# Fitting a minibinder to the mannose-specific EIIAB component

A greasy patch bordered by charges poses a double problem for a binder, which must cover the nonpolar surface without stranding a charged group away from water or a partner. The site here, on the mannose-specific EIIAB component of the bacterial phosphotransferase system, is such a mixture: leucine, valine and methionine on helices, with acidic and basic residues nearby. The binder was an 81-residue miniprotein. All structures and effects described here came from computation, not experiment.

Target sequence: MAISFVRIDDRVIHGQLVTRWARELPCDGIVAIDDEVAADPLLSQVMIGAVPDTKVWLFDVATAIAKLPKVIASDKRYFVIGKSPVTLQRLCAAGISLENHNGKINVGPMSAREQTTTIGPNQSVTAQEIAAFDYLAGLGHEIDFRLVPDASHYSWADAQKKLK

Starting binder: DFDFYELLNFIKKVRIPDKIKILLLKFAYFDDFAKFFSIEELRILIDFAEKQAKNSEYGPLFKRFKEILEEILREREREQQ

The two are predicted to dock like this:
Amino acid sequence: MAISFVRIDDRVIHGQLVTRWARELPCDGIVAIDDEVAADPLLSQVMIGAVPDTKVWLFDVATAIAKLPKVIASDKRYFVIGKSPVTLQRLCAAGISLENHNGKINVGPMSAREQTTTIGPNQSVTAQEIAAFDYLAGLGHEIDFRLVPDASHYSWADAQKKLK
Amino acid sequence: DFDFYELLNFIKKVRIPDKIKILLLKFAYFDDFAKFFSIEELRILIDFAEKQAKNSEYGPLFKRFKEILEEILREREREQQ
Repeated sequence: MAISFVRIDDRVIHGQLVTRWARELPCDGIVAIDDEVAADPLLSQVMIGAVPDTKVWLFDVATAIAKLPKVIASDKRYFVIGKSPVTLQRLCAAGISLENHNGKINVGPMSAREQTTTIGPNQSVTAQEIAAFDYLAGLGHEIDFRLVPDASHYSWADAQKKLK
Repeated sequence: DFDFYELLNFIKKVRIPDKIKILLLKFAYFDDFAKFFSIEELRILIDFAEKQAKNSEYGPLFKRFKEILEEILREREREQQ
């Protein structure tokens, strides 16, 4: 299975966190998916530099939909990282499978923003993001809120209790 | 403790020189930013943060940022003897 890890992180590639996961899971490269990052050459340059020993492909969502089927067919191991659950929902709605060796959709930081509800110490979500998590869970994905491999964690079911 | 989301909002909304933008982005994204910055880069960022702390709606953000950078600078100066 070419996808070894699927993560949501509001910085997409967060060097301090992604390197911790890369020590635990096979990673020949990272597919980072975000429309805004893909369109910003300075941000893209910095983001690639944050993981100097690992090849990074930065795609907008449309390019990811076109390219991921070939990546998935590879004999290499890839991390797939998006900024939000909405990003992952867009991939799945276009027919991309997020089945991965780790068996979960991992969720890293999601900062407090306008119109967010806090569901954990490092995660705040909008109504659109809640709907996207429900969509992903409805496809059968287990969603695991955990910053690094040895951190405390909670499930989407736990988070839903806080949303009432 | 440090509001990286607000820093990234600042970078998006406020026009700043590309050299400053790159340094701020490195601060936000690199895993060991204390070791990435030269003393000269730290002083550039401290000066920038001091100006922003006094003259922008992002004042509290840059007051905190300046404090972080000054601690890094003090540690680096001790290490260089």

Each candidate was made from the working design, the best one up to that point, and compared with it.

## 1. L25A

In the L25A variant, the bond with the target was predicted to be much stronger than in the starting design. Leu25, on the binder's second helix, had packed against the target's Leu43 and Val46, whereas alanine touched only Val46. The binder's Tyr29 also lost Leu43, but its Lys21 now reached that residue, its Ile22 reached Val46, and its Lys12 packed against the target's Glu36. The smaller side chain probably let the helix settle more closely onto the hydrophobic patch. L25A was carried forward.

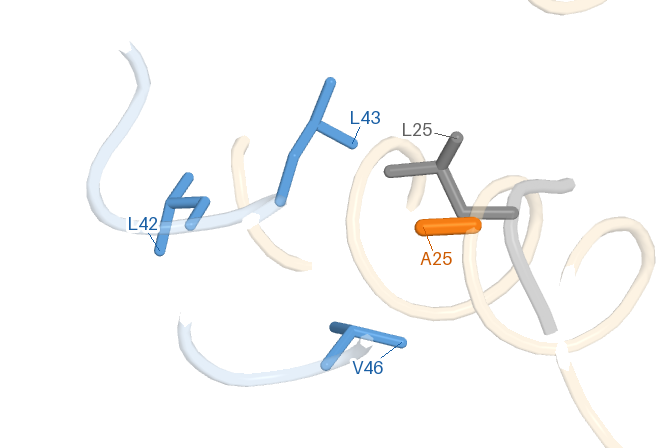
L25A beside the target's Leu43 and Val46, with the old side chain in gray, the new one in orange and target residues in blue. The close-ups each come from a single predicted structure, whose polar contacts are dashed; only those that persist from model to model count as bonds in the text.

## 2. D18Y

Predicted affinity following D18Y fell sharply relative to the working design. Asp18, on the second helix, had rested against the target's Leu42. Tyrosine might seem a better partner for leucine, but the complex could no longer be modelled with confidence. The ring may have been too bulky, and the mutation was dropped.

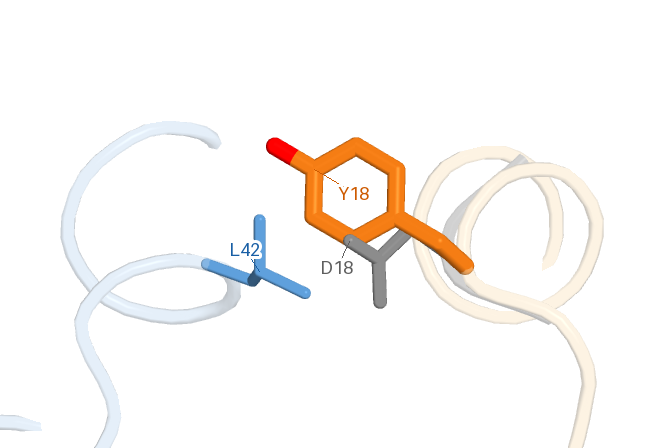
D18Y and the target's Leu42.

## 3. F30L

For the F30L variant, the modelled interface bound worse. Phe30, in the loop after the second helix, had spread across the target's Val46, Gly49 and Ala50. Leucine kept only Ala50, and the binder's Ile22 lost Val46. Glycine and alanine offer a shallow surface, which a broad ring probably covers better than a branched chain. Phe30 stayed.

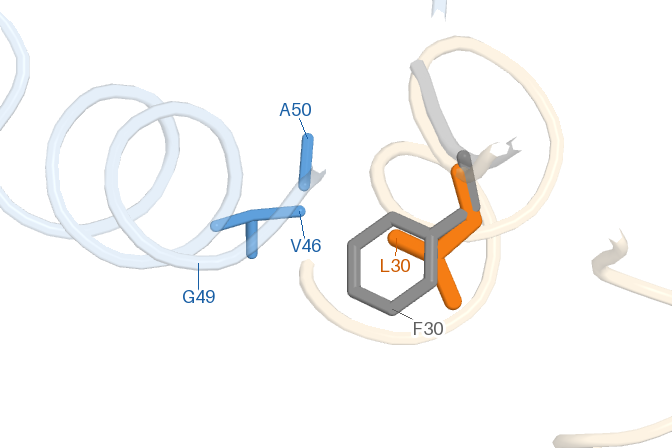
F30L with the target's Val46, Gly49 and Ala50.

## 4. K21M

K21M was flagged as probably far looser than the working design. On the second helix, Lys21 had formed a salt bridge with the target's Asp40 while packing against Leu42 and Leu43. Methionine has a similar reach but no charge, and no reliable binding mode emerged. Losing the salt bridge was a plausible cause, and lysine was retained.

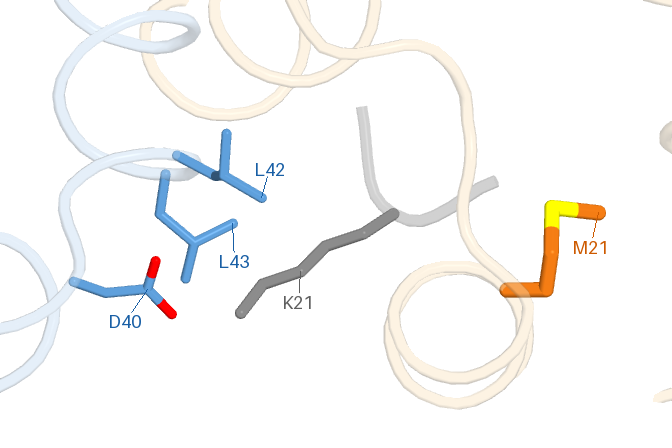
K21M laid onto the earlier design's pose, near the target's Asp40, Leu42 and Leu43.

## 5. F4E/K26M

The F4E/K26M variant was predicted to bond far more weakly with the target. Phe4, on the first helix, had lain against the target's Arg11, and Lys26, on the second, against Val46. Although glutamate could in principle pair with arginine, the variant had no dependable placement. Neither mutation could be blamed individually, and both were discarded.

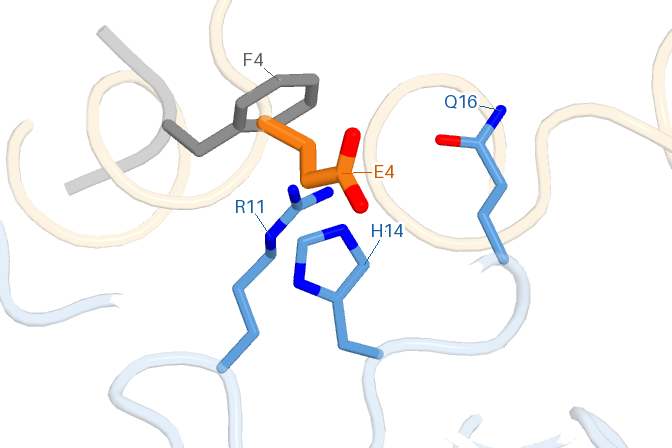
F4E laid onto the earlier design's pose, with the target's Arg11, His14 and Gln16.

## 6. F4H

Following F4H, computed affinity decreased steeply. Histidine still packed on the target's Arg11, while the binder's Asp31 gained a salt bridge to that arginine and its Asp32 touched the target's Gln16. However, the binder's Ile22, Phe30 and Asp31 lost the target's Val46, Gly49 and Gly15, respectively. The smaller, more polar ring may have shifted the binder, trading snug packing for exposed polar contacts. Phe4 was kept.

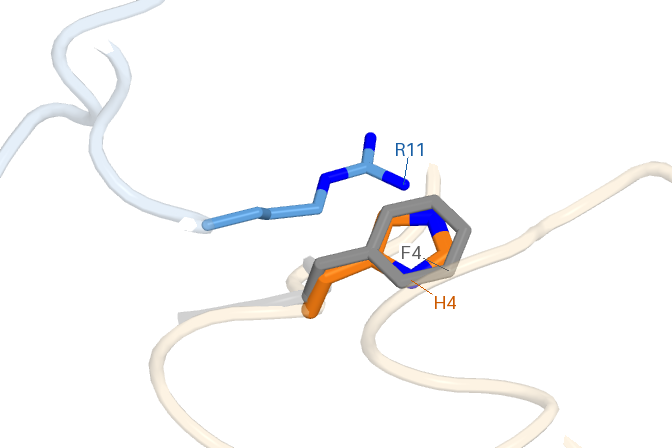
F4H against the target's Arg11.

## 7. K21N

With K21N, the interface was expected to bind much worse. Asparagine has neither the charge that had paired with the target's Asp40 nor the long stem that had covered Leu42 and Leu43, and the binder's position became uncertain. Together with K21M, this suggested that neither a nonpolar chain nor a neutral polar group could stand in for lysine. The working design was unchanged.

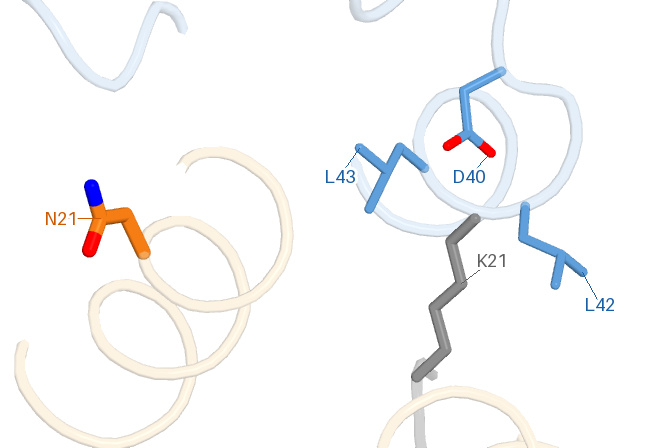
K21N superimposed on the earlier design's pose, beside the target's Asp40, Leu42 and Leu43.

## 8. I22E

I22E came out as probably much looser than the working design. Ile22, on the second helix, had spanned the target's Leu42 and Val46, but glutamate touched only Leu42. The binder's Asp31 gained a salt bridge with the target's Arg11 while losing its Gly15 contact and its backbone hydrogen bond to Gln16. A carboxylate was likely a poor cover for this greasy surface, and the candidate was set aside.

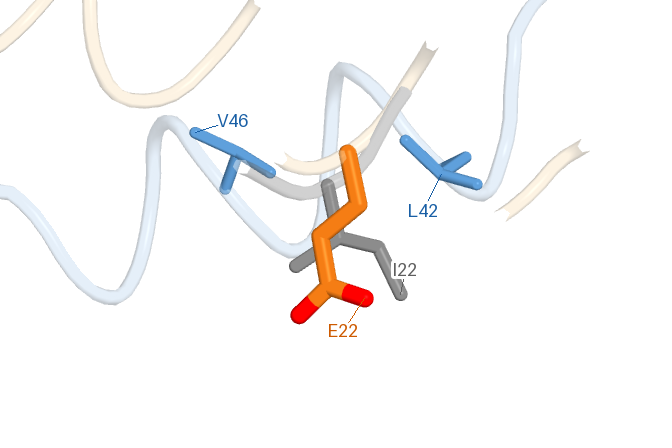
I22E with the target's Leu42 and Val46.

## 9. K26E/F30L

In the K26E/F30L variant, the predicted bond was far weaker. The binder's Lys26 and Phe30 had both packed on the target's Val46, with Phe30 extending to Gly49 and Ala50. No trustworthy complex was obtained. F30L alone had done less harm, so the charge reversal probably added to the damage, at least in this combination. Neither was adopted.

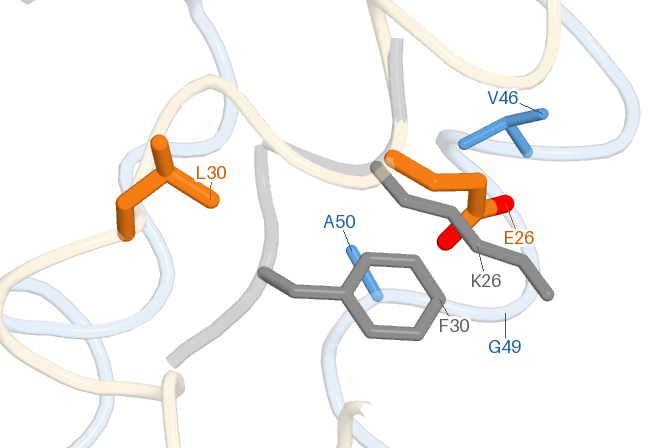
K26E/F30L laid onto the earlier design's pose, near the target's Val46, Gly49 and Ala50.

## 10. Y5K

Modelled affinity dropped greatly after Y5K. Tyr5, on the first helix, had packed against the target's Ser111 and Arg113. Lysine kept Arg113 but lost Ser111, and brought a positive charge close to the target's Lys83 and Arg113. Loss of the ring, perhaps compounded by repulsion, could explain the result. Tyr5 remained.

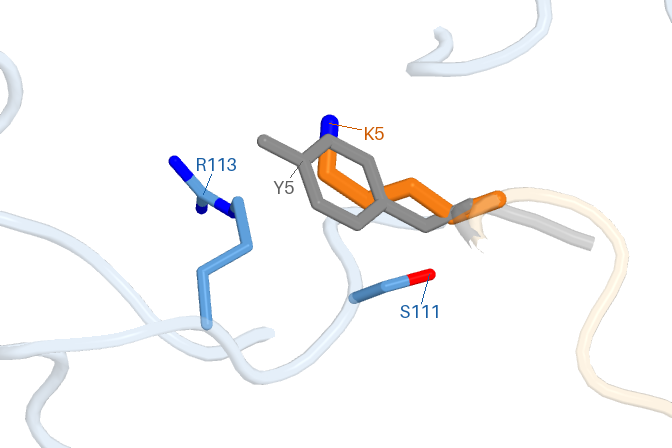
Y5K beside the target's Ser111 and Arg113.

## 11. Y29L

The Y29L interface was computed to bind far worse. Tyr29, at the end of the second helix, had packed on the target's Met47 and made a backbone-to-backbone hydrogen bond with Gly15. Leucine has the same backbone atoms, yet the variant could not be placed convincingly. The ring may have been needed to hold that backbone in position, and tyrosine was kept.

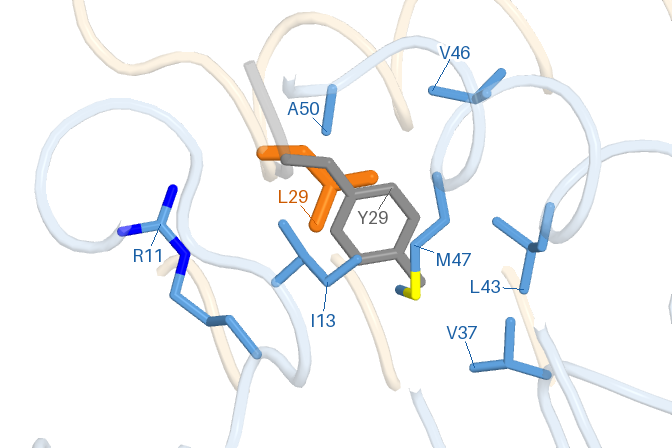
Y29L overlaid on the earlier design's pose, among target residues including Arg11, Leu43, Val46 and Met47.

## 12. F4L/I22V

F4L/I22V was flagged as likely to be far looser. The binder's Leu4 still packed on the target's Arg11, but its Val22 only grazed Leu42 and Val46, and its Tyr29 lost the hydrogen bond to the target's Gly15. Both mutations preserved hydrophobicity while reducing size, suggesting that fit mattered as well as greasiness. Their effects could not be separated, and both were dropped.

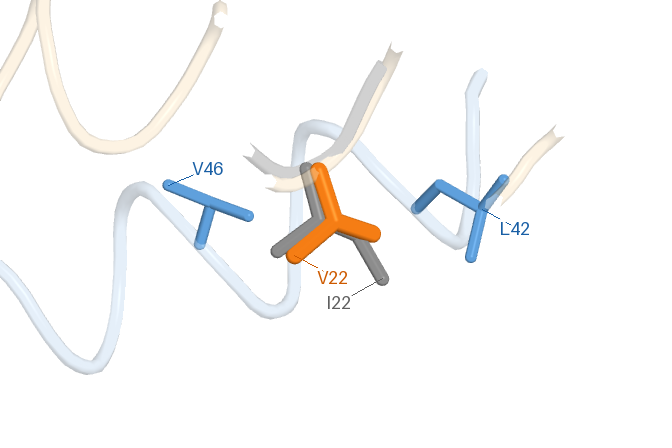
I22V with the target's Leu42 and Val46.

## 13. D18E

In the D18E variant, the bond was predicted to be much weaker. Glutamate kept the charge of Asp18, which had touched the target's Leu42, and added just one methylene, yet the binding mode became unclear. Since tyrosine had also fared badly, the position may favor a short side chain, though the contacts did not explain so large an effect. Asp18 stayed.

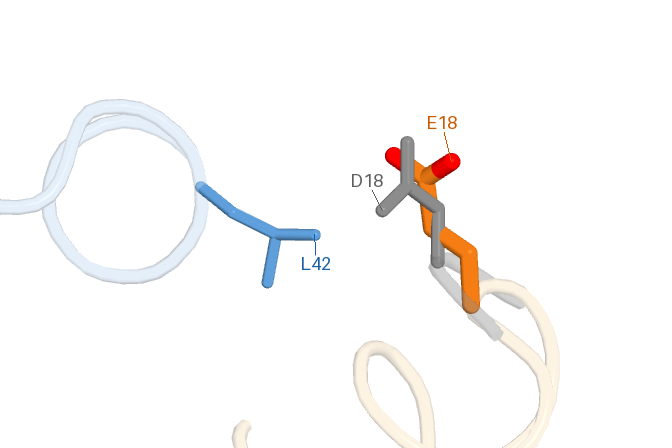
D18E next to the target's Leu42.

## 14. K12L

Predicted affinity increased following K12L. Lys12, on the first helix, had formed a salt bridge with the target's Glu36 but also sat near the like-charged Lys83. Leucine gave up the bridge, kept the packing on Glu36 and reached the target's Leu43. The binder's Tyr5 gained the target's Asp10 and its Tyr29 regained Leu43, while its Lys21 lost Leu43 and its Asp31 lost the hydrogen bond to Gln16. Added nonpolar packing and relief from repulsion probably outweighed these losses. K12L joined the working design.

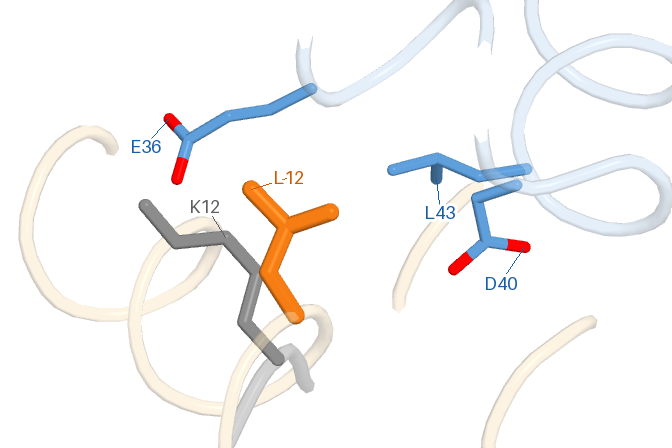
K12L with the target's Glu36, Asp40 and Leu43.

## 15. L8Q/A28V

For the L8Q/A28V variant, the interface was predicted to bind better. On the first helix, Gln8 preserved leucine's packing on the target's Arg11 and added a hydrogen bond to the backbone of Asp10. On the second, Val28 kept alanine's backbone hydrogen bond to Arg11 and also packed against it. Contact with the target's Leu43 passed from the binder's Tyr29 back to its Lys21. Either mutation, or both, could have helped by gripping this target loop more fully. Both were carried forward.

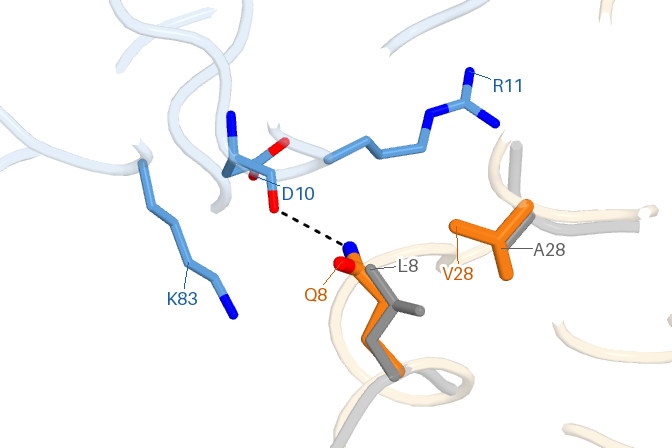
L8Q/A28V near the target's Asp10, Arg11 and Lys83.

## 16. I16L

I16L was probably indistinguishable from the working design in modelled binding. The position lay in the loop between the binder's first two helices, and neither residue made lasting contact with the target. This conservative swap was not retained.

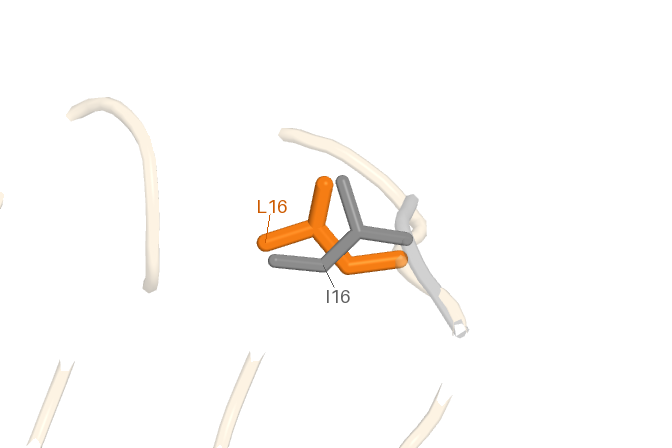
I16L, with no target residue close enough to draw.

## 17. Q52M

In the Q52M variant, the predicted bond was about as strong as before. On the binder's third helix, neither glutamine nor methionine engaged the target consistently, so the extra hydrophobicity apparently had nothing there to cover. Gln52 was left in place.

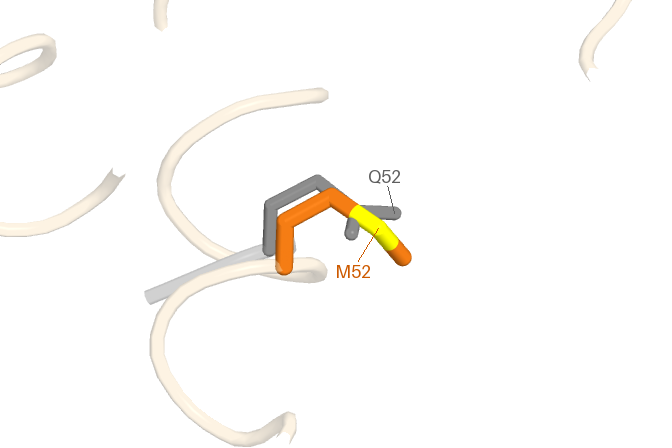
Q52M, with no target residue near enough to be shown.

## 18. Y5E

Computed affinity fell markedly following Y5E. Like the binder's Tyr5, glutamate packed on the target's Ser111 and Arg113. It added a salt bridge with Lys83 but also approached the target's negatively charged Asp10. With both signs of charge having fared poorly, this mixed environment seemed to suit a neutral aromatic ring. The mutation was discarded.

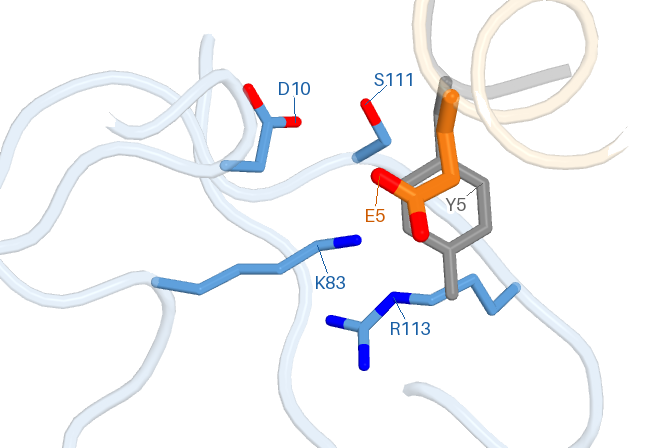
Y5E among the target's Asp10, Lys83, Ser111 and Arg113.

## What this target wants

The best design combined L8Q/K12L/L25A/A28V. Its interface was modelled with confidence, and it was predicted to bind far better than the starting design.

Final binder: DFDFYELQNFILKVRIPDKIKILLAKFVYFDDFAKFFSIEELRILIDFAEKQAKNSEYGPLFKRFKEILEEILREREREQQ

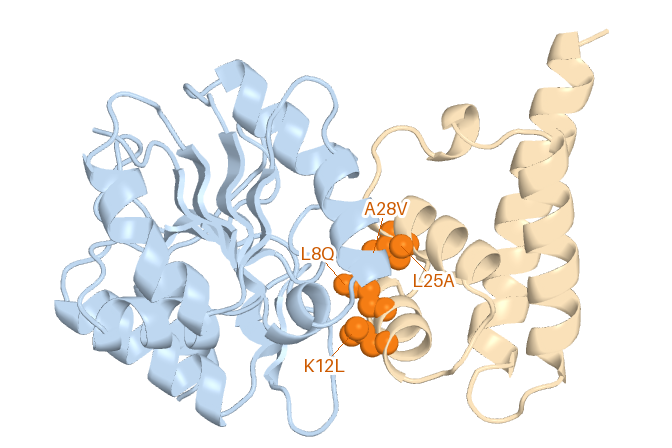
The whole final complex, with the target in pale blue, the binder in pale orange and side chains that differ from the start as orange spheres.

The predictions favored a close hydrophobic fit over the target's Leu42, Leu43, Val46 and Met47: a small residue at binder position 25, isoleucine at 22 and leucine at 12, with aromatic rings at 29 and 30, the latter extending over Gly49 and Ala50. At the border, they favored the binder's short Asp18 and its Lys21, paired with the target's Asp40. Around the target's Asp10, Arg11 and Arg113, they favored the binder's Phe4 and Tyr5, along with Gln8 and Val28, which were tested only as a pair.

The models argued against bulk at binder positions 18 and 25, against replacing the interface's aromatic rings, against removing the charge at 21, and against introducing one at 5 or 22. New salt bridges did not rescue candidates that lost packing or approached a like charge, and mutations away from the interface left predicted binding about the same.